Scientist: The target is a STAS/SEC14 domain-containing protein from Hymenobacter, possibly just one domain of it: MRLHLIRKTDCVSIYYDSLNEWLFLDWEGELTLLDVQTACLEVARCFLPRPYARVLNSNEQVTGVSWSVAAWLARDFLPHLTVAGITHIAWVYSSSVRARHVVQTVLNWLPGPALTSFDDLDAAVTWLQHIRPEGPAQASLRLPATQAKLDKVFQDMCQKVKAQVPTH

The starting design is a 78-residue minibinder: MENLKKLPKSDRIYVKILLQLAKDYLDFFRENGLIPVENGEIYDSFQEAKDDIDDFIPDDDVKQEVFDYLDDLLNEVI

Here is the predicted structure of the unmutated complex.
């Protein structure tokens, strides 16, 4: 992998892998709702200028996942993955039994792109490498109506997250 | 759960996922002999779910129905 850091939040580092030409999402720590919502907005922002067909999503360094995070992901974030242009996700589990179980339940609710889960990063990388990326200039293939839908989904999500900002 | 139908579909999905998580958590640990009956982590997880529901759903009848379901799940383990 040849990683270039694009964005970083308290709970995720977002890399572009220039060798494999995919996004790598490296999550860490105890995942709470506001932190995940904020991080997911930064992930979604990466897709506004262009699609990425393949995503490597690692929970290896995750120590906990709240049930509210799982419910939010399943209802409000993960259903939009196809609009962003994602076709395949490799999801690497946490070594935490509780965090793993929460994610497995979320994955049962997904009607979405091809998603395969793994116990280790190397297996996930190998699987994604066998997925042949489409030709050049994927950004030139996104239809204006699809771009508008993605922009609206992003703005709606920003509004919902901002409305949850704690007061004093 | 009849009162759950009062919620918009999006809110019902959120609640159903939380309830499924609670059920699957207990089933997994019970089936594997991992439920520590005295362990505060189970009670803390259920209380976190109730707090989330309380913040998210304003209708008292819906909240009480969900809380009763969570309590019933927990009582089956004890």
């Amino acid at each position: 992998m040849r990683l270039h850091l694009i964005r970083k939040t308290d709970c995720v580092s977002i890399y572009y892998d220039s060798l494999n030409e995919w996004l790598f999402l490296d999550w860490e720590g105890e995942l709470t709702l506001l932190d995940v919502q904020t991080a997911c907005l930064e992930v979604a922002r990466c897709f506004l200028p262009r699609p990425y067909a393949r995503v490597l999503n690692s929970n290896e360094q995750v120590t906990g996942v709240s049930w509210s995070v799982a419910a939010w992901l399943a209802r409000d974030f993960l259903p939009h993955l196809t609009v962003a242009g994602i076709t395949h996700i490799a999801w690497v589990y946490s070594s935490s039994v509780r965090a793993r179980h929460v994610v497995q339940t979320v994955l049962n609710w997904l009607p979405g792109p091809a998603l395969t889960s793994f116990d280790d990063l190397d297996a996930a990388v190998t699987w994604l490498q066998h997925i042949r990326p489409e030709g050049p200039a994927q950004a030139s293939l996104r239809l204006p109506a699809t771009q508008a839908k993605l922009d609206k989904v992003f703005q709606d999500m920003c509004q919902k997250v901002k409305a949850q900002v704690p007061t004093h | 759960m009849e009162n759950l139908k009062k919620l918009p579909k999006s809110d019902r999905i959120y609640v159903k996922i939380l309830l499924q998580l609670a059920k699957d958590y207990l089933d997994f640990f019970r089936e594997n002999g991992l439920i520590p009956v005295e362990n505060g982590e189970i009670y803390d997880s259920f209380q976190e779910a109730k707090d989330d529901i309380d913040d998210f759903i304003p209708d008292d009848d819906v909240k009480q129905e969900v809380f009763d379901y969570l309590d019933d799940l927990l009582n089956e383990v004890i």

How does it sit?

Colleague: Its second helix lies across the target's helices. Binder Asp11 forms a salt bridge with target Arg75, while Tyr14, Ile17, Leu18, Leu21, Tyr25 and Phe28 cover a surface that includes target Trp67, Ala71, His101 and Trp109. The binder's third helix also meets Trp67. All structures and outcomes here are computed, and none is an experimental measurement.

Scientist: The first trial makes the binder replacements p.Phe28Tyr and p.Ala49Met. Phe28 rests against target Val97 and His101, and Ala49 against Trp67. What happens?

Colleague: The pair comes out ahead in the prediction and becomes the parent, the design to beat. Tyr28 keeps Val97, Met49 keeps Trp67, and binder Glu48 gains a salt bridge to target Arg98. Methionine may cover the tryptophan ring more fully, though either replacement could be responsible.

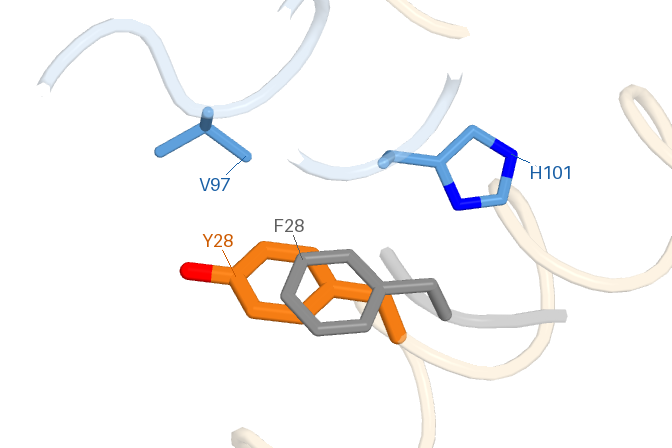
Binder p.Phe28Tyr beside target Val97 and His101, with the old side chain gray, the new one orange and target residues blue. Throughout, dashed lines are the polar contacts of just the one model drawn; the text goes by what most predictions agree on, which may be fewer bonds.

Scientist: What about p.Lys16Leu with p.Met49Ser? Lys16 only grazes target Trp109, and Met49 lies against Trp67.

Colleague: That is predicted to weaken binding greatly, so the parent stays. Leu16 has no lasting target contact, and Ser49 merely brushes Trp67 and Ser68. Losing the long nonpolar side chain over the tryptophan is a plausible cause.

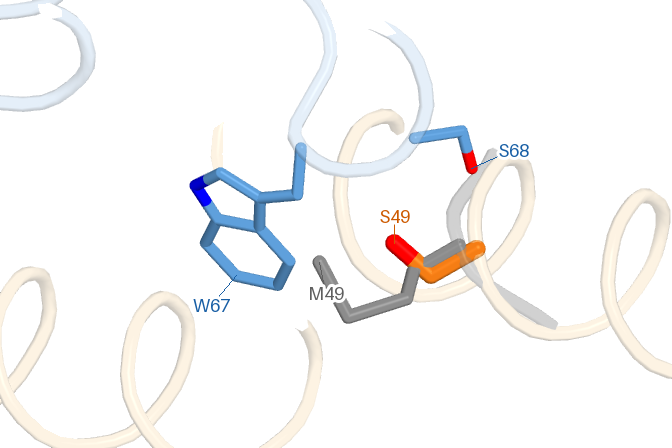
Binder p.Met49Ser near target Trp67 and Ser68, with the old binder overlaid on the new pose.

Scientist: And p.Ile13Val with p.Lys16Gln? Ile13 leans on target Arg75, and Lys16 skims Trp109.

Colleague: The prediction is essentially unchanged, and the parent is kept. Val13 still meets Arg75, and Gln16 still skims Trp109. Apparently neither isoleucine's extra carbon nor lysine's charge matters much here.

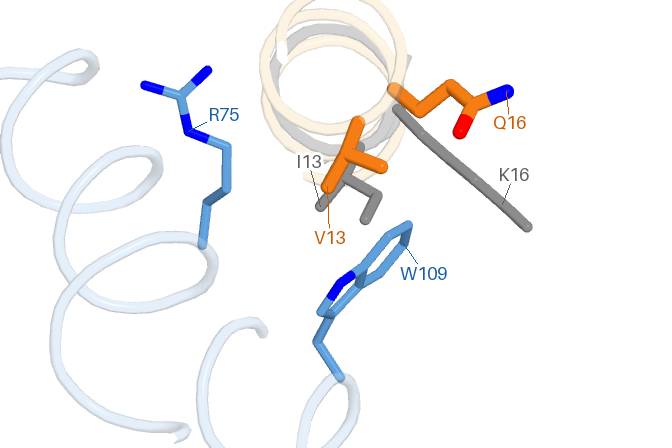
Binder p.Ile13Val and p.Lys16Gln with target Arg75 and Trp109.

Scientist: Next are p.Tyr14Trp and p.Ile17Tyr. In the parent, Tyr14 touches target Ala71 and Arg75, while Ile17 touches Ala71, Ala74 and Trp109.

Colleague: This variant falls far behind in the prediction. Both new rings keep those partners, and Tyr17 adds Arg75, so the contacts don't explain the drop. Perhaps the larger side chains fit awkwardly where the target's alanines let the helices approach closely.

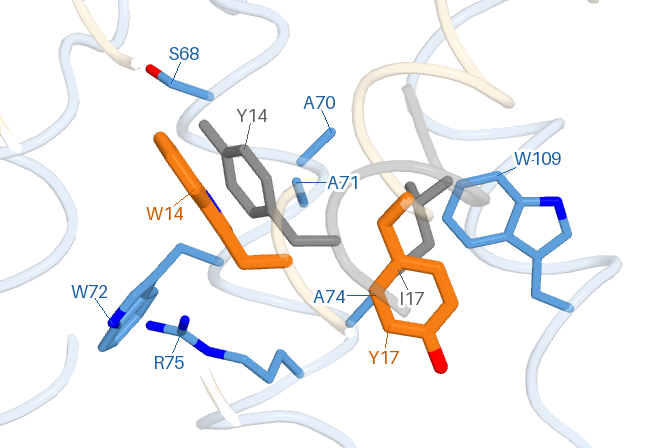
Binder p.Ile17Tyr and p.Tyr14Trp with target Ala71, Ala74, Arg75 and Trp109.

Scientist: Take p.Ser10Leu with p.Ile17Glu. Ser10 is just within reach of target Arg75, and Ile17 sits among Ala71, Ala74 and Trp109.

Colleague: It is expected to be a much weaker binder, with no reliable placement on the target. Burying glutamate's charge in that nonpolar patch would probably be costly, although Leu10 may contribute.

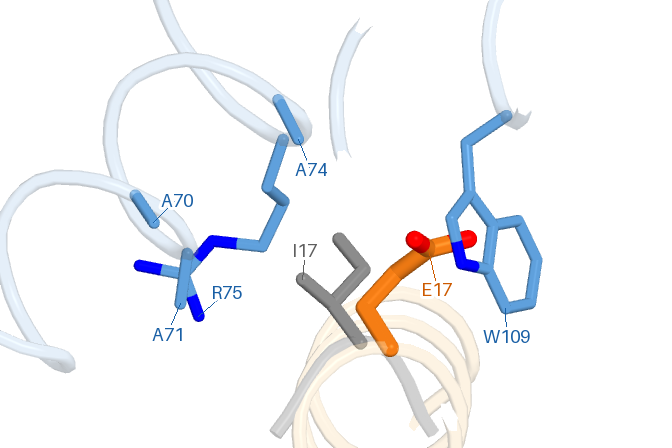
Binder p.Ile17Glu near target Ala71, Ala74 and Trp109, overlaid on the earlier design's pose.

Scientist: How do p.Ser10Glu and p.Leu21Ile fare? Ser10 grazes target Arg75, and Leu21 nestles against Trp67, Val102 and Thr105.

Colleague: They come out behind in the prediction. Yet Glu10 lies against Arg75, makes a backbone hydrogen bond with it and forms a salt bridge with target Lys160, while Ile21 keeps leucine's partners. Those contacts leave the loss unexplained. Isoleucine branches nearer the backbone, which might suit this spot less well.

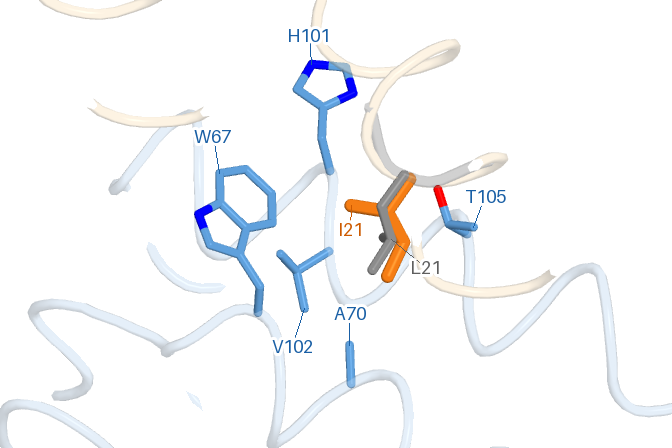
Binder p.Leu21Ile with target Trp67, Val102 and Thr105.

Scientist: Consider p.Tyr14Glu and p.Tyr25Glu. Tyr14 covers target Ala71 and Arg75. Tyr25 lies against Trp67, Arg98 and His101, with a backbone hydrogen bond to the histidine.

Colleague: Together they are predicted to weaken binding severely, and the binder's position becomes uncertain. Glutamate could in principle pair with the arginines, but that probably cannot make up for the broad ring surfaces removed.

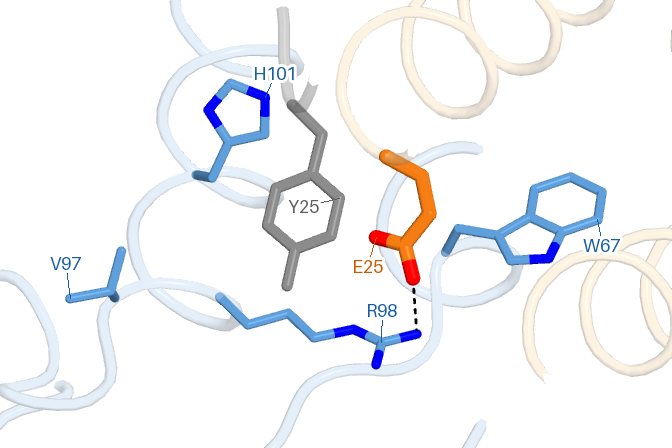
Binder p.Tyr25Glu with target Trp67, Val97, Arg98 and His101.

Scientist: Suppose p.Leu21Ile comes with p.Ser10Gly. Again, Leu21 meets target Trp67, Val102 and Thr105, and Ser10 brushes Arg75.

Colleague: That lands far behind the parent in the prediction. Gly10 makes a backbone hydrogen bond with Arg75 and Ile21 holds the same neighbors, but binder Tyr25 no longer rests against His101. Glycine may loosen the helix. Both Ile21 variants lose, which casts suspicion on isoleucine without isolating it.

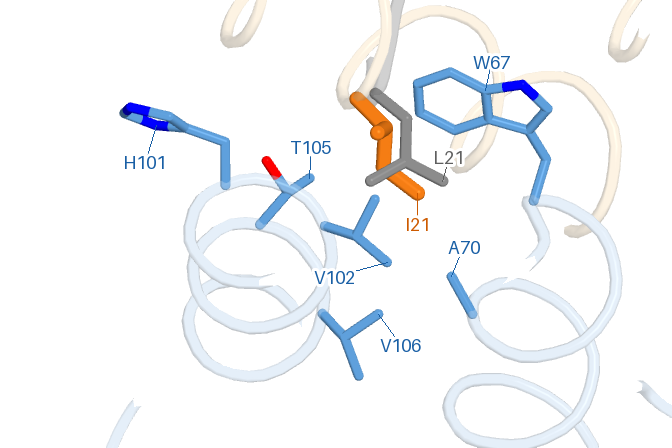
Binder p.Leu21Ile with target Trp67, His101, Val102 and Thr105.

Scientist: What of p.Ile17Val with p.Gln20Glu? Ile17 contacts target Ala71, Ala74 and Trp109, and Gln20 lies against Thr105 and Trp109.

Colleague: This is expected to be a stronger binder, and it becomes the parent. Val17 keeps those partners and adds Ala70. Glu20 stays against Thr105 and hydrogen bonds to Asn108 and Trp109. The compact valine may let the helix settle closer, while glutamate accepts bonds from the amide and indole NH groups. Their shares can't be separated.

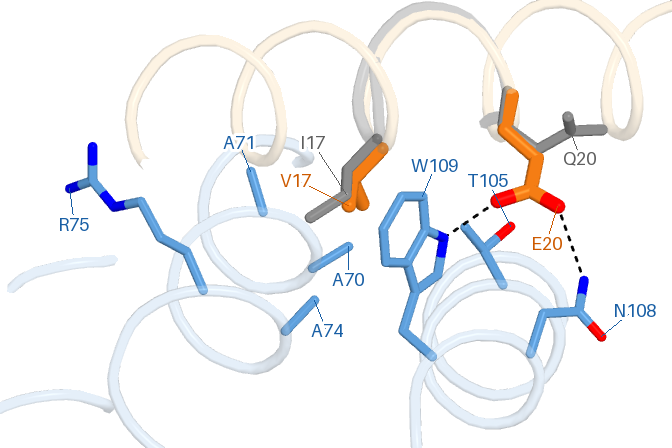
Binder p.Ile17Val and p.Gln20Glu with target Ala70, Ala71, Thr105, Asn108 and Trp109.

Scientist: Now p.Tyr14Leu and p.Asp52Tyr. Tyr14 rests on target Ala71 and Arg75, while Asp52 touches Ser68 and hydrogen bonds to its backbone.

Colleague: Predicted binding weakens sharply, and no dependable arrangement emerges. Leucine lacks a flat face to lay against the arginine, and tyrosine may be too bulky to reproduce aspartate's backbone bond. Either could account for it.

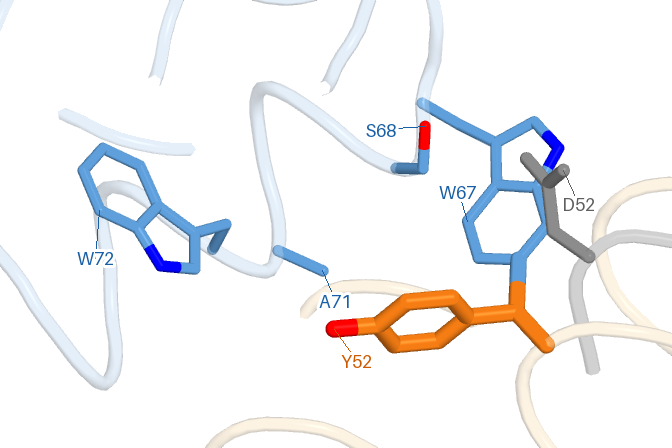
Binder p.Asp52Tyr with target Trp67, Ser68, Ala71 and Trp72.

Scientist: And p.Leu21Tyr with p.Tyr25Phe? Leu21 is surrounded by target Trp67, His101, Val102 and Thr105, and Tyr25 meets Trp67 and His101.

Colleague: The pair trails far behind in the prediction, without a trustworthy pose. Tyrosine may overfill the space that leucine occupies, but the missing hydroxyl at position 25 could matter too.

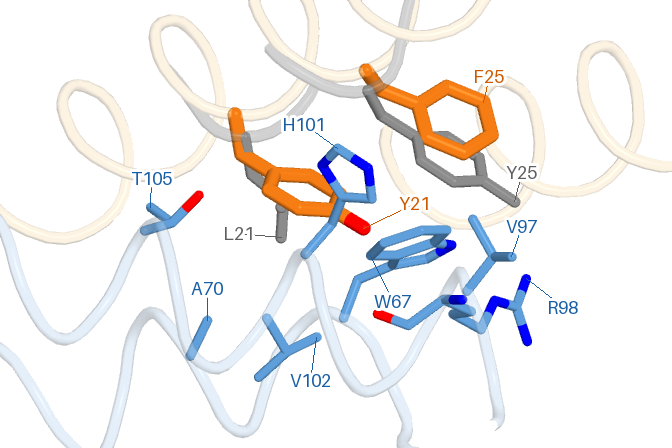
Binder p.Leu21Tyr and p.Tyr25Phe near target Trp67, His101, Val102 and Thr105, overlaid on the earlier design's pose.

Scientist: Another trial combines p.Tyr14Phe and p.Ile78Val. Tyr14 lies against target Ala71 and Arg75, while Ile78, at the binder's end, has no regular target contact.

Colleague: These are predicted to strengthen binding, and both pass into the new parent. Phe14 keeps the same partners, and Val78 stays clear of the target. Binder Phe56 trades Arg75 for target Leu33, and Val17 loses Ala74. The ring at 14 seems to work without its hydroxyl, though the gain isn't pinned to that replacement.

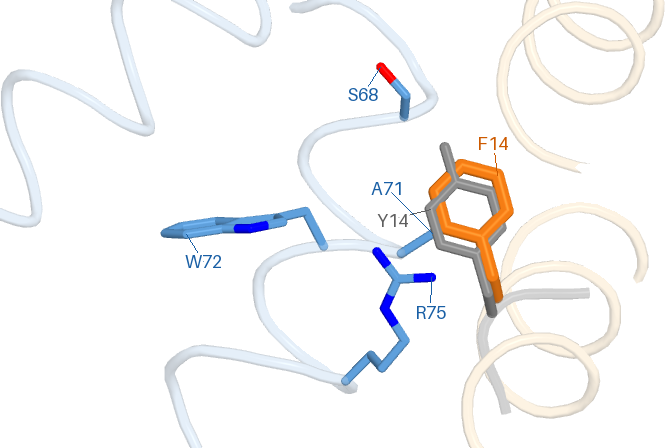
Binder p.Tyr14Phe with target Ser68, Ala71, Trp72 and Arg75.

Scientist: What if p.Phe14Tyr is paired with p.Asn3Met? Phe14 touches target Ala71 and Arg75, and Asn3, in the first helix, makes no steady contact.

Colleague: The variant comes out behind in the prediction. Tyr14 keeps those neighbors and Met3 stays off the interface, but binder Asp52 loses target Ser68, and Phe56 returns from Leu33 to Arg75. The hydroxyl might disturb the third helix's seating, though an indirect effect of Met3 is possible.

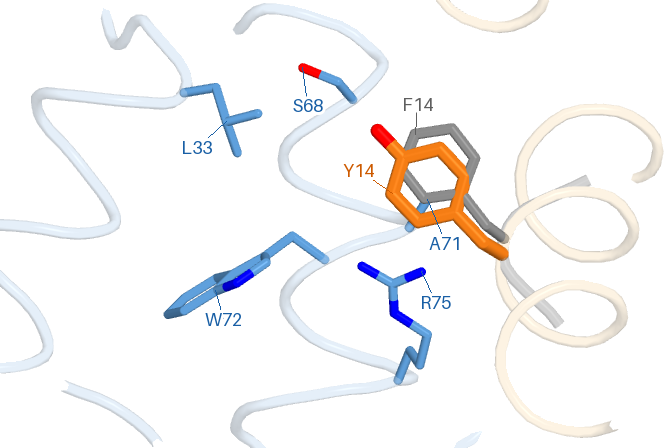
Binder p.Phe14Tyr with target Leu33, Ser68, Ala71 and Arg75.

Scientist: How about p.Asp11Tyr and p.Leu21Tyr? Asp11 has its salt bridge to target Arg75, and Leu21 sits among Trp67, His101, Val102 and Thr105.

Colleague: A much weaker binder is expected, and its placement is unresolved. Tyr11 cannot supply the charge pair. Both Tyr21 variants fare badly, consistent with crowding, although each carries another replacement.

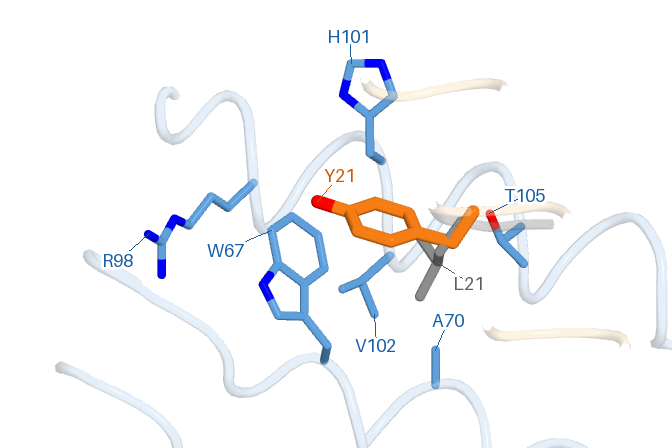
Binder p.Leu21Tyr near target Trp67, His101, Val102 and Thr105, overlaid on the earlier design's pose.

Scientist: Take p.Glu20Asp with p.Tyr25Phe. Glu20 touches target Thr105 and hydrogen bonds to Asn108 and Trp109, while Tyr25 contacts Trp67, Arg98 and His101.

Colleague: They are predicted to weaken binding substantially. Asp20 holds only Trp109, and Phe25 loses Arg98. Binder Glu41 also gives up its salt bridge to Arg98, and Ser45 its hydrogen bond. Aspartate may be too short, and tyrosine's hydroxyl may help position the arginine.

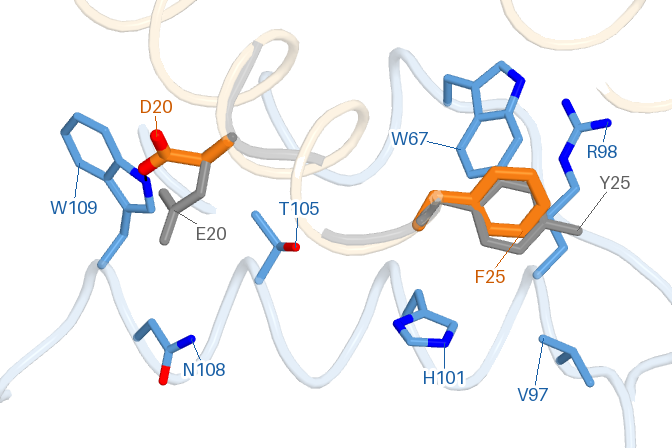
Binder p.Tyr25Phe and p.Glu20Asp with target Trp67, Arg98, His101, Asn108 and Trp109.

Scientist: And p.Phe14Ile with p.Tyr25Arg? Phe14 covers target Ala71 and Arg75, and Tyr25 covers Trp67, Arg98 and His101.

Colleague: The prediction puts this far behind, with no convincing docked position. Both aromatic rings are gone, and Arg25 would probably be repelled by the target's Arg98.

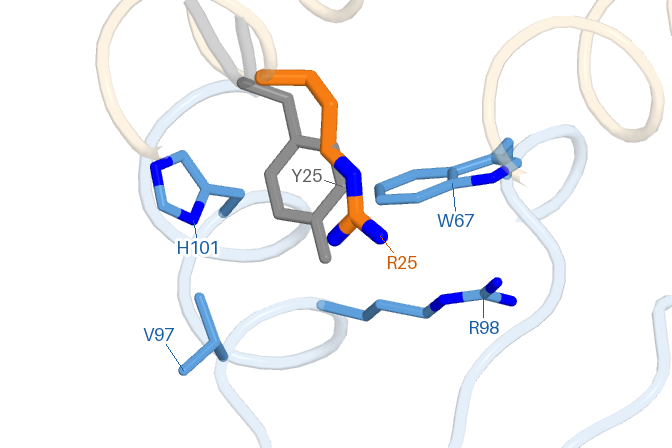
Binder p.Tyr25Arg near target Trp67, Arg98 and His101, overlaid on the earlier design's pose.

Scientist: What comes of p.Ser10Ile and p.Tyr25Gln? Ser10 now rests against target Arg75, and Tyr25 against Trp67, Arg98 and His101.

Colleague: This too is expected to be a far weaker binder, with an uncertain pose. Glutamine offers hydrogen bonds but no ring, so polarity alone seems insufficient at 25. A bulky, nonpolar Ile10 could also be at fault.

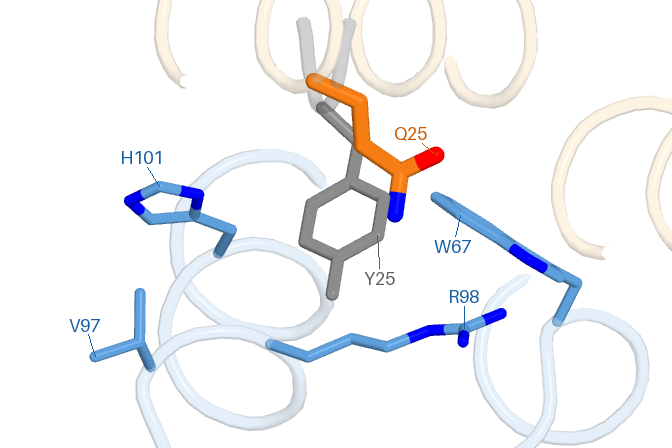
Binder p.Tyr25Gln with target Trp67, Val97, Arg98 and His101.

Scientist: Then p.Phe14Tyr with p.Lys16Leu? Phe14 meets target Ala71 and Arg75, and Lys16 now lies against Trp109.

Colleague: It comes out about level in the prediction, so the parent stands. Both new residues keep those partners, though binder Phe56 loses target Leu33. Phenylalanine's edge over tyrosine therefore looks uncertain. Leu16 appears tolerable, which points toward Ser49 as the cause of the earlier loss.

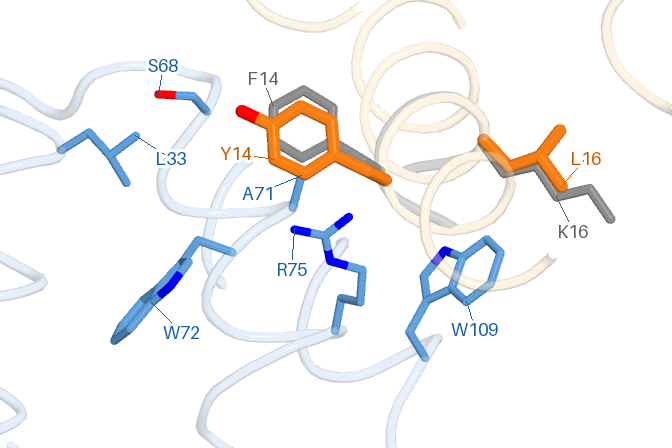
Binder p.Phe14Tyr and p.Lys16Leu with target Ala71, Arg75 and Trp109.

Scientist: Which design is best overall?

Colleague: The current parent, carrying p.Tyr14Phe, p.Ile17Val, p.Gln20Glu, p.Phe28Tyr, p.Ala49Met and p.Ile78Val. It comes out far ahead of the start in the prediction, and its interface is modelled with confidence.

Its sequence is: MENLKKLPKSDRIFVKVLLELAKDYLDYFRENGLIPVENGEIYDSFQEMKDDIDDFIPDDDVKQEVFDYLDDLLNEVV

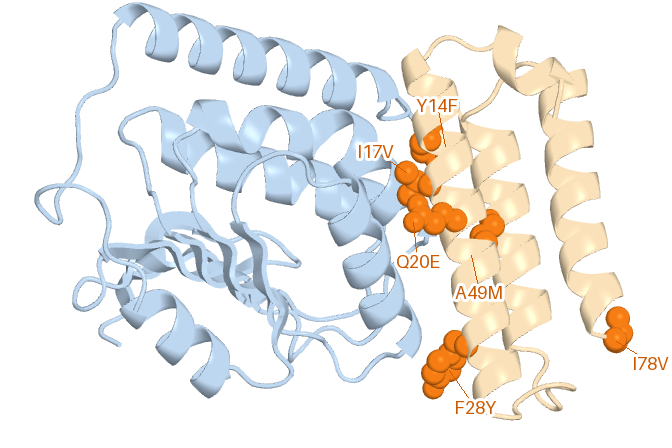
The final complex, with the target pale blue, the binder pale orange and side chains that differ from the start as orange spheres.

Scientist: So what does this target want from a binder?

Colleague: The predictions favor a closely fitted nonpolar stripe along the second helix. That means phenylalanine or tyrosine at 14 against target Ala71 and Arg75, compact valine at 17 by Ala70 and Trp109, and leucine at 21 between Trp67 and Val102. Tyrosine at 25 spans Trp67, Arg98 and His101, with Tyr28 alongside, while binder Leu18 and Met49 add cover over Trp67.

Around that stripe, they favor polar partners with the right reach: binder Asp11 for target Arg75, Glu20 for Asn108 and Trp109, Asp52 for Ser68, and Glu41, Ser45 and Glu48 for Arg98. Binder positions 13 and 16 look more forgiving.

They disfavor bulk or charge at 17, isoleucine or tyrosine at 21, losing the ring at 14, replacing Ser10 or Tyr25, and shortening Glu20 or Met49. Because the replacements come in pairs, each of these preferences remains an inference.